Scientist: The target is a DUF1801 domain-containing protein from Maritalea, possibly just one domain of it: MSVVQTLILKIKAKTHLSDIIDQKIGEYQTAHRDVLCQLRALIHQVGANTAGCGQIVEALKWNQISFLTQKPKSGTTIRFDKNSSGTISLYVNCNTSLIERFRHHYPKDFTYIGTREVVLPADLSVVKTELAHMIAMALTYHQNKRNQI

The starting design is an antibody Fv: VH: DVQLQESGPSLVKPSQTLSLTCSVTGDSVAYFEWSWIRKFPGNRLEYMGYVNFLGGAVYNPSLKSRISITRDTSKNQYYLDLNSVTTEDTATYYCANGALNYWGQGTLVTVSA VL: DIVLTQSPATLSVTPGNSVSLSCRASQSVGSNLHWYQQKSHESPRLLIKAADTLMSGIPSRFSGSGSGTDFTLSINSVETEDFGMYFCQQYSNGTLTFGGGTKLEIK

Predicted structure:
């Protein structure tokens, strides 16, 4: 094994040690993996550009890819998973007003199921602006709820 | 990488409206919230307000009656209008993203007869 | 309004020595306290997010601590590039405010 090959393996091993979400994404069909990767990237991009947003923490909650905030706990958990329609859905805590707020702002852009589910299109590019706003609302839910004027 | 650039007049007369433009490159102004901040002589920083995802704005209460922040997504720009300026509005004006981790270079605006 | 009081207003230091800058909030901001550096003729630069999280690309000689109302920015072994203005900033209770700043200058 060459020195270059040994270095490549060390780099790959280091990356793998911290990425339970990459492993979970890999369990989905190829089309869903692409959408989940785009959603993961968008969550971090929105969080990094949104005032009051805490640090994004990736986790599995109920075996679903989940995004939390800490330092501060500025928002509520966002989850993504495959839905019964064969696409990906965004899930939020049903005890929040988020689905009501999303429906108020974007009544025609998404299908909303109950008080926790937003059905996403297969091509996220057509709703990227709307989705970025919805993510920002979720990631700062507790900041806006307490301090809204 | 997101880059921001302020433009506008460097000299404004009292009672006039101060109007500045922030040009954004590297991403769409539609995707995030965008801020205006100013620094007075003597190094005091003041957060002025921001334009939100819907194109609405939120203002510092101390400026609410005089300030307008707007955007134009087709030009990828957002704007500051500050009405009825006095010499106390002399400052360096910065545009920045909502999280304040990307800033423009700043532009000095002097309010003087 | 949450008032942030920075002290001292000016801090003179010989390069190689360590310093601490104070920021006190008029009411608790939890961990929602951020530190910026601004050198002459430059824009502010975010150094530390959320009281103690060092931003990428910022030298490890910078550190932050505190929660609630009392916060400290520490610089271990000050270098000549570190001189300039330092501001704390909070975003809590729906408002965003800055401290008055501490000028770090060569002794």
């Amino acid at each position: 094994m060459s020195v270059v090959q040994t270095l490549i393996l060390k780099i790959k091993a280091k990356t793998h040690l911290s990425d339970i979400i990459d492993q979970k994404i890999g369990e989905y069909q190829t089309a869903h993996r692409d959408v989940l990767c785009q959603l993961r990237a968008l969550i971090h991009q929105v969080g990094a550009n949104t005032a009051g947003c805490g640090q994004i923490v990736e986790a599995l909650k109920w075996n679903q890819i989940s995004f939390l905030t800490q330092k501060p706990k500025s928002g509520t958990t966002i989850r993504f998973d495959k839905n019964s329609s064969g696409t990906i859905s965004l899930y939020v805590n049903c005890n929040t007003s988020l689905i009501e707020r999303f429906r108020h702002h974007y009544p025609k852009d998404f299908t909303y199921i109950g008080t926790r589910e937003v059905v996403l299109p297969a091509d996220l590019s057509v709703v990227k602006t709307e989705l970025a706003h919805m993510i920002a609302m979720a990631l700062t839910y507790h900041q806006n709820k307490r301090n809204q004027i | 990488d997101v880059q921001l650039q302020e433009s506008g007049p460097s000299l404004v007369k009292p009672s006039q409206t101060l109007s500045l433009t922030c040009s954004v490159t590297g991403d769409s102004v539609a995707y995030f919230e965008w801020s205006w901040i100013r620094k007075f002589p003597g190094n005091r920083l003041e957060y002025m307000g921001y334009v939100n995802f819907l194109g609405g704005a939120v203002y510092n209460p101390s400026l609410k009656s005089r300030i307008s922040i707007t955007r134009d997504t087709s030009k990828n720009q957002y704007y500051l209008d500050l009405n009825s300026v006095t010499t106390e509005d002399t400052a360096t004006y910065y545009c920045a993203n909502g999280a304040l981790n990307y800033w423009g270079q700043g532009t000095l605006v002097t309010v003087s007869a | 309004d949450i008032v942030l009081t920075q002290s001292p207003a000016t801090l003179s230091v010989t390069p190689g020595n360590s310093v601490s800058l104070s920021c006190r909030a008029s009411q608790s901001v939890g961990s929602n306290l951020h530190w910026y550096q601004q050198k002459s003729h430059e824009s502010p630069r975010l150094l530390i997010k959320a009281a103690d999280t060092l931003m990428s690309g910022i030298p490890s000689r910078f550190s932050g601590s505190g929660s609630g109302t009392d916060f400290t920015l520490s610089i271990n072994s000050v270098e000549t590039e570190d001189f300039g203005m330092y501001f704390c900033q909070q975003y809590s209770n729906g408002t965003l405010t800055f401290g008055g700043g501490t000028k770090l200058e060569i002794k």

How does it sit?

Colleague: I'll prefix binder residues with H: or L: and leave target residues bare, numbering each chain sequentially. These structures and binding effects are computed, and none is measured.

H:Phe32 lies against helical Gln45, Val46 and Asn49, and H:Asp27 hydrogen-bonds to Gln45. In CDR-H3, H:Asn97 and H:Ala99 hydrogen-bond to Asn49, and H:Asn101 to the Ala48 backbone. H:Tyr31, H:Phe53 and H:Leu54 cover a helical stretch from Lys128 to Ala136. The light chain meets loops at Ala51, Gly52, Lys71 and Pro72, with a salt bridge from L:Asp52 to Lys71.

Scientist: What do L:S92T and L:G94A do in CDR-L3?

Colleague: Predicted affinity falls. L:Ser92 has no consistent contact, and threonine only grazes Asn144. Alanine at L:94 brushes Arg146 as well as Asn147, which glycine already skims. These faint contacts don't explain the loss.

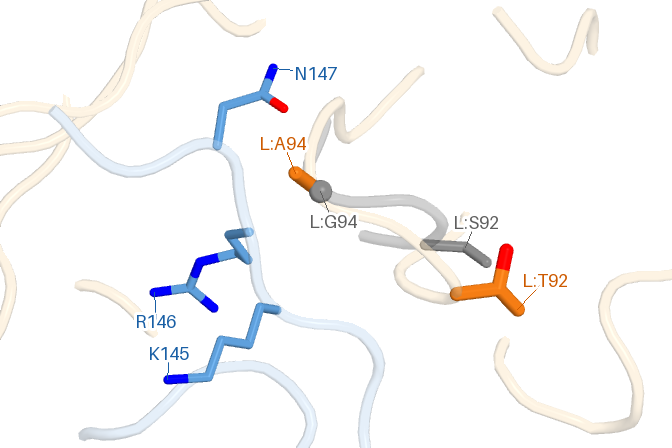
L:S92T and L:G94A near Lys145, Arg146 and Asn147, with old side chains gray, new ones orange and target residues blue. Here and below, any dashes link polar atoms that lie close in one sampled model; the text counts only contacts that most of the models share.

Scientist: And H:A30G with H:A99T?

Colleague: Predicted binding is far weaker, with no reliable pose. H:Ala30 in CDR-H1 only skims Thr129, but H:Ala99 nestles against Asn49, bonded backbone to backbone. Branched threonine may crowd that spot, though glycine could also loosen CDR-H1.

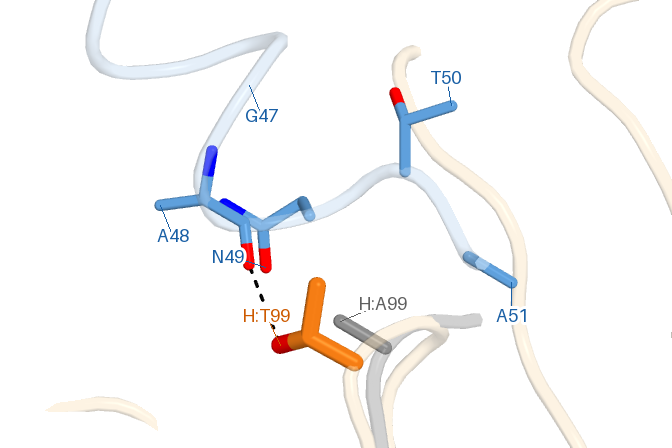
H:A99T beside target residues Gly47 to Ala51.

Scientist: How about H:L54N with H:A99L?

Colleague: They are expected to reduce affinity sharply, and the binder cannot be placed with confidence. H:Leu54 in CDR-H2 rests on His105 and His133, where asparagine would offer less nonpolar surface. Leucine at H:99 may be too bulky.

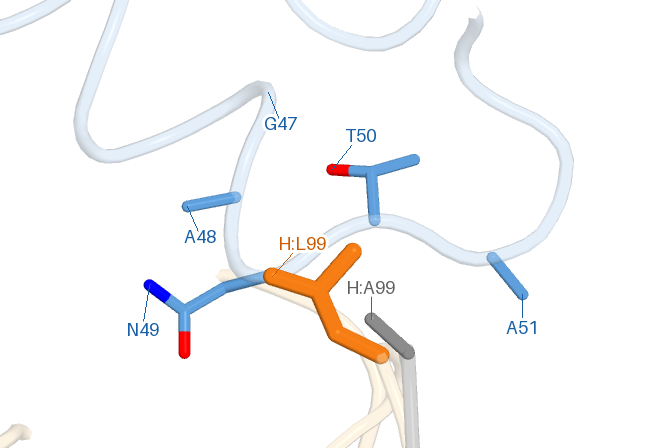
H:A99L near Ala48, Asn49 and Thr50, with the variant laid onto the earlier design's pose.

Scientist: What about H:Y31Q and L:G94Q?

Colleague: Predicted affinity falls steeply, leaving no trustworthy structure. The pair removes the ring lying on Lys128 and Thr129 and puts a long side chain beside Asn147. I can't separate their effects.

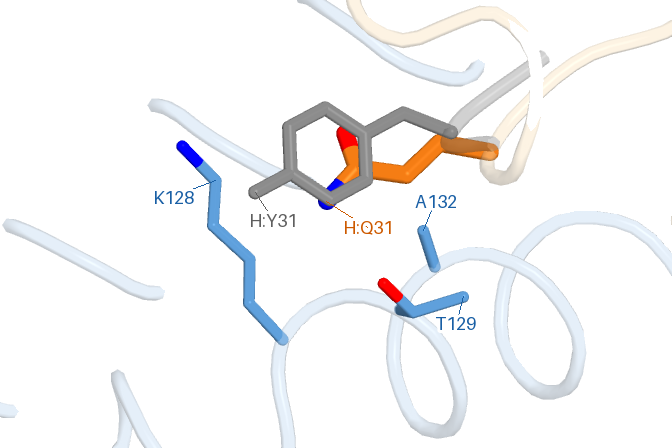
H:Y31Q near Lys128, Thr129 and Ala132.

Scientist: And L:Y91F with L:G94D?

Colleague: Predicted binding is much weaker, and the pose is uncertain. L:Tyr91 covers Ala51 and Gly52. Phenylalanine keeps its ring but lacks the hydroxyl, while aspartate adds charge and restricts a flexible glycine position. Either could matter.

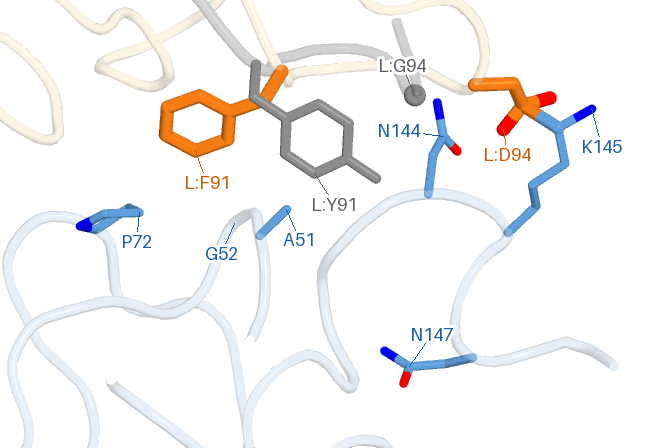
L:Y91F and L:G94D with Ala51, Gly52, Pro72 and Asn147.

Scientist: What happens with H:Y31D and H:A99D?

Colleague: Predicted affinity drops a long way, with no dependable model of the complex. Aspartate at H:31 gives up the ring, though it might suit nearby Lys128. At H:99 it would press a charge against Asn49, which seems harder to accommodate.

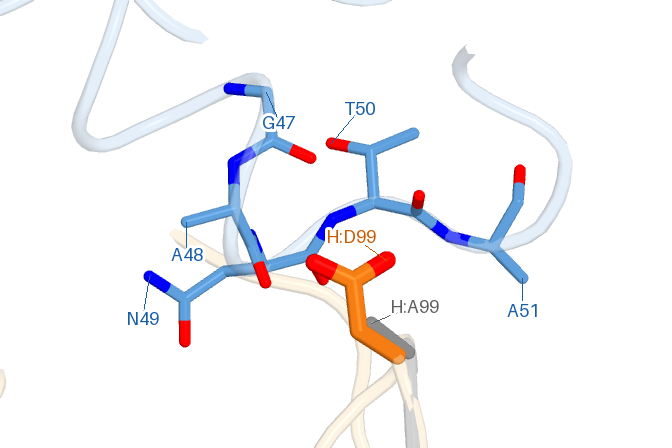
H:A99D near Ala48, Asn49 and Thr50, with the variant superposed on the earlier design's pose.

Scientist: And H:F53I with H:A99V?

Colleague: Expect a large reduction in affinity, again without a credible pose. H:Phe53 spreads over Ala132, His133 and Ala136, which isoleucine may cover poorly. Polar, charged and hydrophobic replacements for H:Ala99 all accompany big losses. That suggests limited room, although each comes with another substitution.

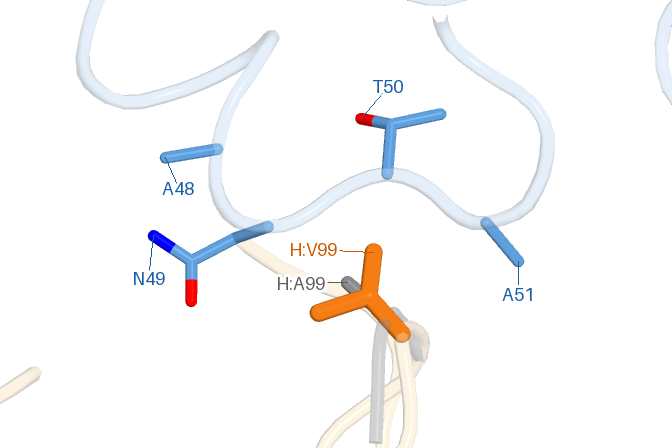
H:A99V beside Ala48, Asn49, Thr50 and Ala51.

Scientist: What do H:L54Y and L:K49P do?

Colleague: Predicted binding is far weaker, and no clear pose emerges. Tyrosine may not fit leucine's place against the two histidines. L:Lys49 hardly reaches Cys53, but it is a framework residue, and proline could distort the backbone leading into CDR-L2.

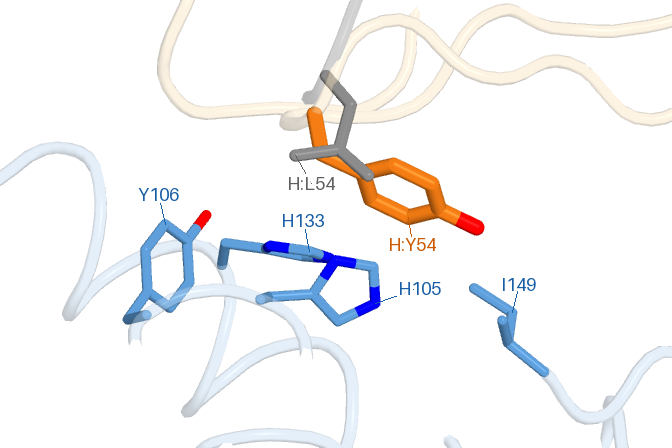
H:L54Y with His105, Tyr106, His133 and Ile149.

Scientist: And H:G98R alone?

Colleague: Predicted affinity falls. The glycine lightly touches Asn49 and Ala51. Arginine packs against Ala51, but L:Asp52 loses its salt bridge to Lys71. Added bulk in CDR-H3 may disturb the light chain's seating.

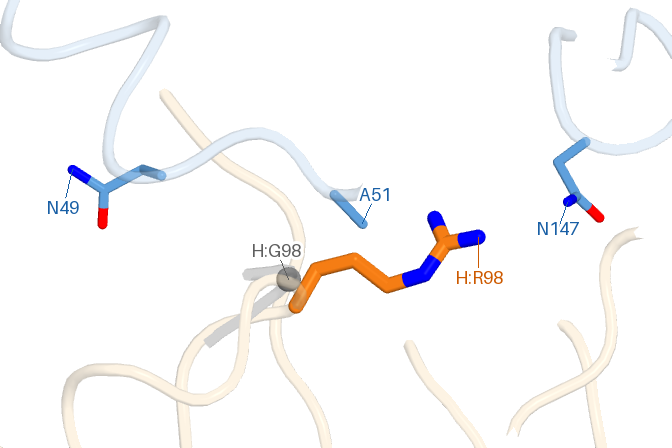
H:G98R near Asn49, Ala51 and Asn147.

Scientist: How do H:Y50T and H:N101M fare?

Colleague: Predicted binding is stronger, and this becomes the baseline. Neither residue at H:50 in CDR-H2 holds a target contact, and methionine trades H:Asn101's hydrogen bond for a light touch on Ala48. The contacts don't account for the gain, or show which substitution provides it.

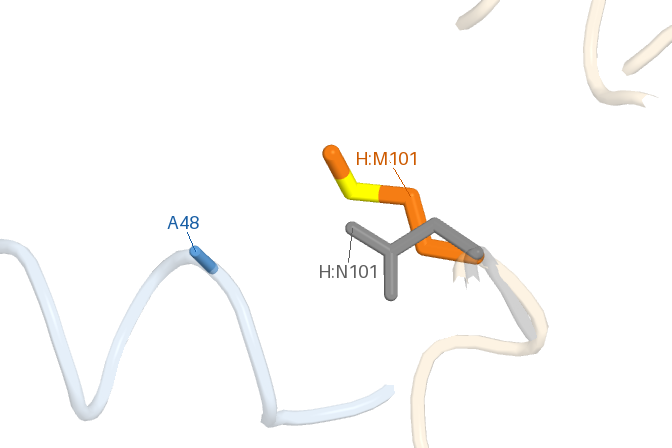
H:N101M beside Ala48.

Scientist: On that baseline, what does H:Y31N do?

Colleague: It is expected to enhance affinity, so it carries forward. Tyrosine's packing on Lys128 and Thr129 gives way to a hydrogen bond with Thr129. H:Asp27 also gains a salt bridge to Lys128, and H:Asn97 a bond to the Ala48 backbone. The shorter side chain probably lets the loops settle closer. The ring is dispensable, then, and the earlier glutamine and aspartate losses may reflect their partner substitutions.

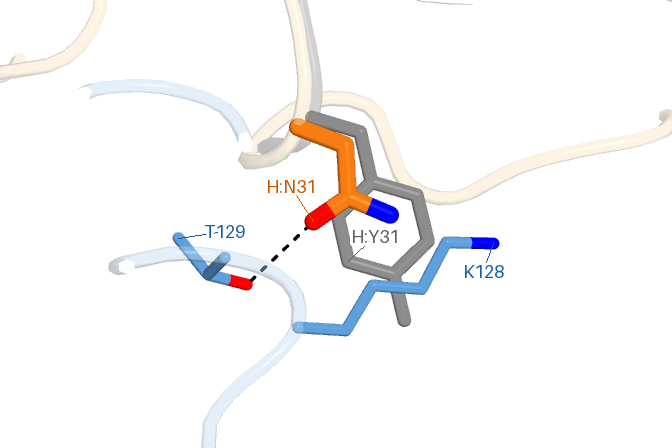
H:Y31N beside Lys128 and Thr129.

Scientist: And H:E33Q with L:G94N?

Colleague: Predicted affinity is essentially unchanged, so the baseline stays. H:Glu33 in CDR-H1 skims Asn49 and Arg146, whereas glutamine hydrogen-bonds to the Ala51 backbone. L:94 remains peripheral. H:Leu54 picks up His105, but H:Phe53 loses Ala132, and H:Ala99 loses both Thr50 and its backbone bond to Asn49. These shifts may cancel.

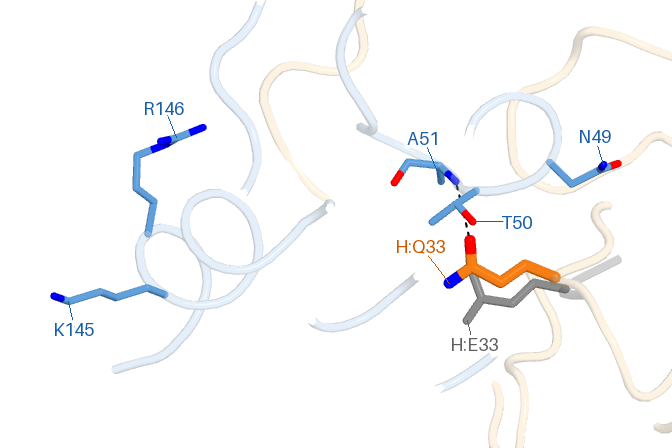
H:E33Q near Asn49, Thr50, Ala51 and Arg146.

Scientist: What about L:N93K?

Colleague: Predicted binding is weaker. Asparagine grazes Asn144, lysine finds no lasting contact, and L:Tyr91 comes off Ala51. The substitution may act by unsettling CDR-L3.

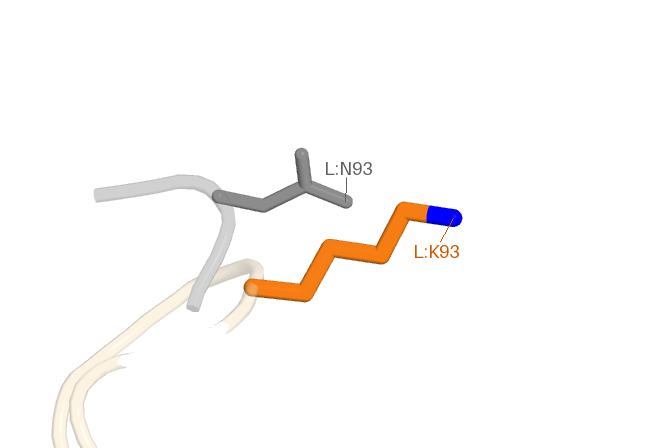
L:N93K, with the old binder laid onto the new pose and no target residue close enough to draw.

Scientist: And H:E33Q with H:N52L?

Colleague: Predicted affinity rises, and both join the baseline. H:Asn52 in CDR-H2 has no steady partner, but leucine packs against Gln148 and Ile149 at the target's C-terminus. H:Phe53 also reaches Ile149, and H:Leu54 gains His105. H:Gln33 makes only light contacts, with Asn49 to Ala51 and Ile149. I suspect the hydrophobic cluster around Ile149 matters most, though leucine is never tested alone.

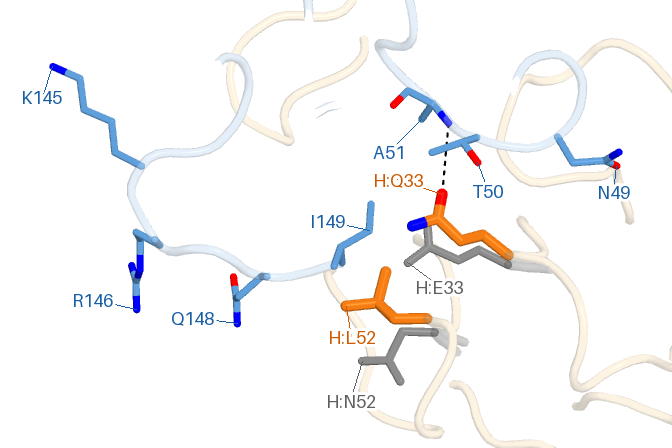
H:E33Q and H:N52L with Asn49, Ala51, Gln148 and Ile149.

Scientist: What do H:N31D and H:F53P do?

Colleague: They are expected to reduce affinity greatly, and the pose shifts. Aspartate keeps the Thr129 bond and forms a salt bridge with Lys128, but H:Asp27 loses its own. Proline retains only His133, giving up Ala132, Ala136 and Ile149. H:Leu52 also leaves Gln148, and H:Met101 leaves Ala48. Removing the ring is the likelier cause.

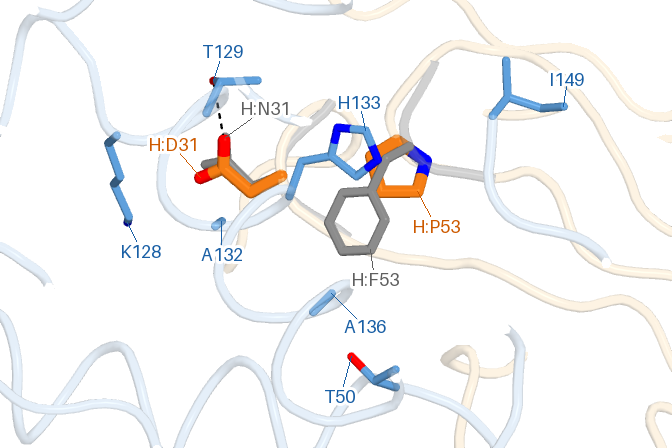
H:N31D and H:F53P with Lys128, Thr129, Ala132, His133, Ala136 and Ile149.

Scientist: Which design is best overall?

Colleague: The one carrying H:Y31N, H:E33Q, H:Y50T, H:N52L and H:N101M, with the light chain unchanged. Its predicted binding is far stronger than the starting design's, and its interface is confidently modelled: VH: DVQLQESGPSLVKPSQTLSLTCSVTGDSVANFQWSWIRKFPGNRLEYMGTVLFLGGAVYNPSLKSRISITRDTSKNQYYLDLNSVTTEDTATYYCANGALMYWGQGTLVTVSA VL: DIVLTQSPATLSVTPGNSVSLSCRASQSVGSNLHWYQQKSHESPRLLIKAADTLMSGIPSRFSGSGSGTDFTLSINSVETEDFGMYFCQQYSNGTLTFGGGTKLEIK

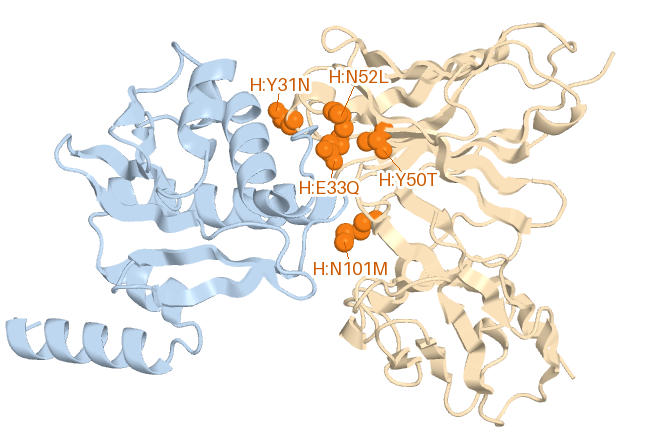
The final complex, with the target pale blue, the binder pale orange and side chains that differ from the start as orange spheres.

Scientist: So what does this target want from a binder?

Colleague: The predictions favor a close fit around Asn49, with H:Phe32 packing against it, H:Asn97 hydrogen-bonding, and small residues at H:98 and H:99. They favor hydrophobic CDR-H2 side chains: H:Leu52 on Gln148 and Ile149, aromatic H:Phe53 across Ala132, His133 and Ala136, and H:Leu54 on the histidines. At Lys128 and Thr129 they prefer short, polar H:Asn31 alongside acidic H:Asp27. The light chain contributes L:Tyr91 on Ala51 and Gly52, and L:Asp52 paired with Lys71.

Avoid enlarging H:98 or putting lysine at L:93. Paired trials also argue, less directly, against enlarging H:99, replacing H:Phe53 or H:Leu54, and introducing framework proline. A new contact can come at the expense of an existing one, so judge each substitution across the whole interface.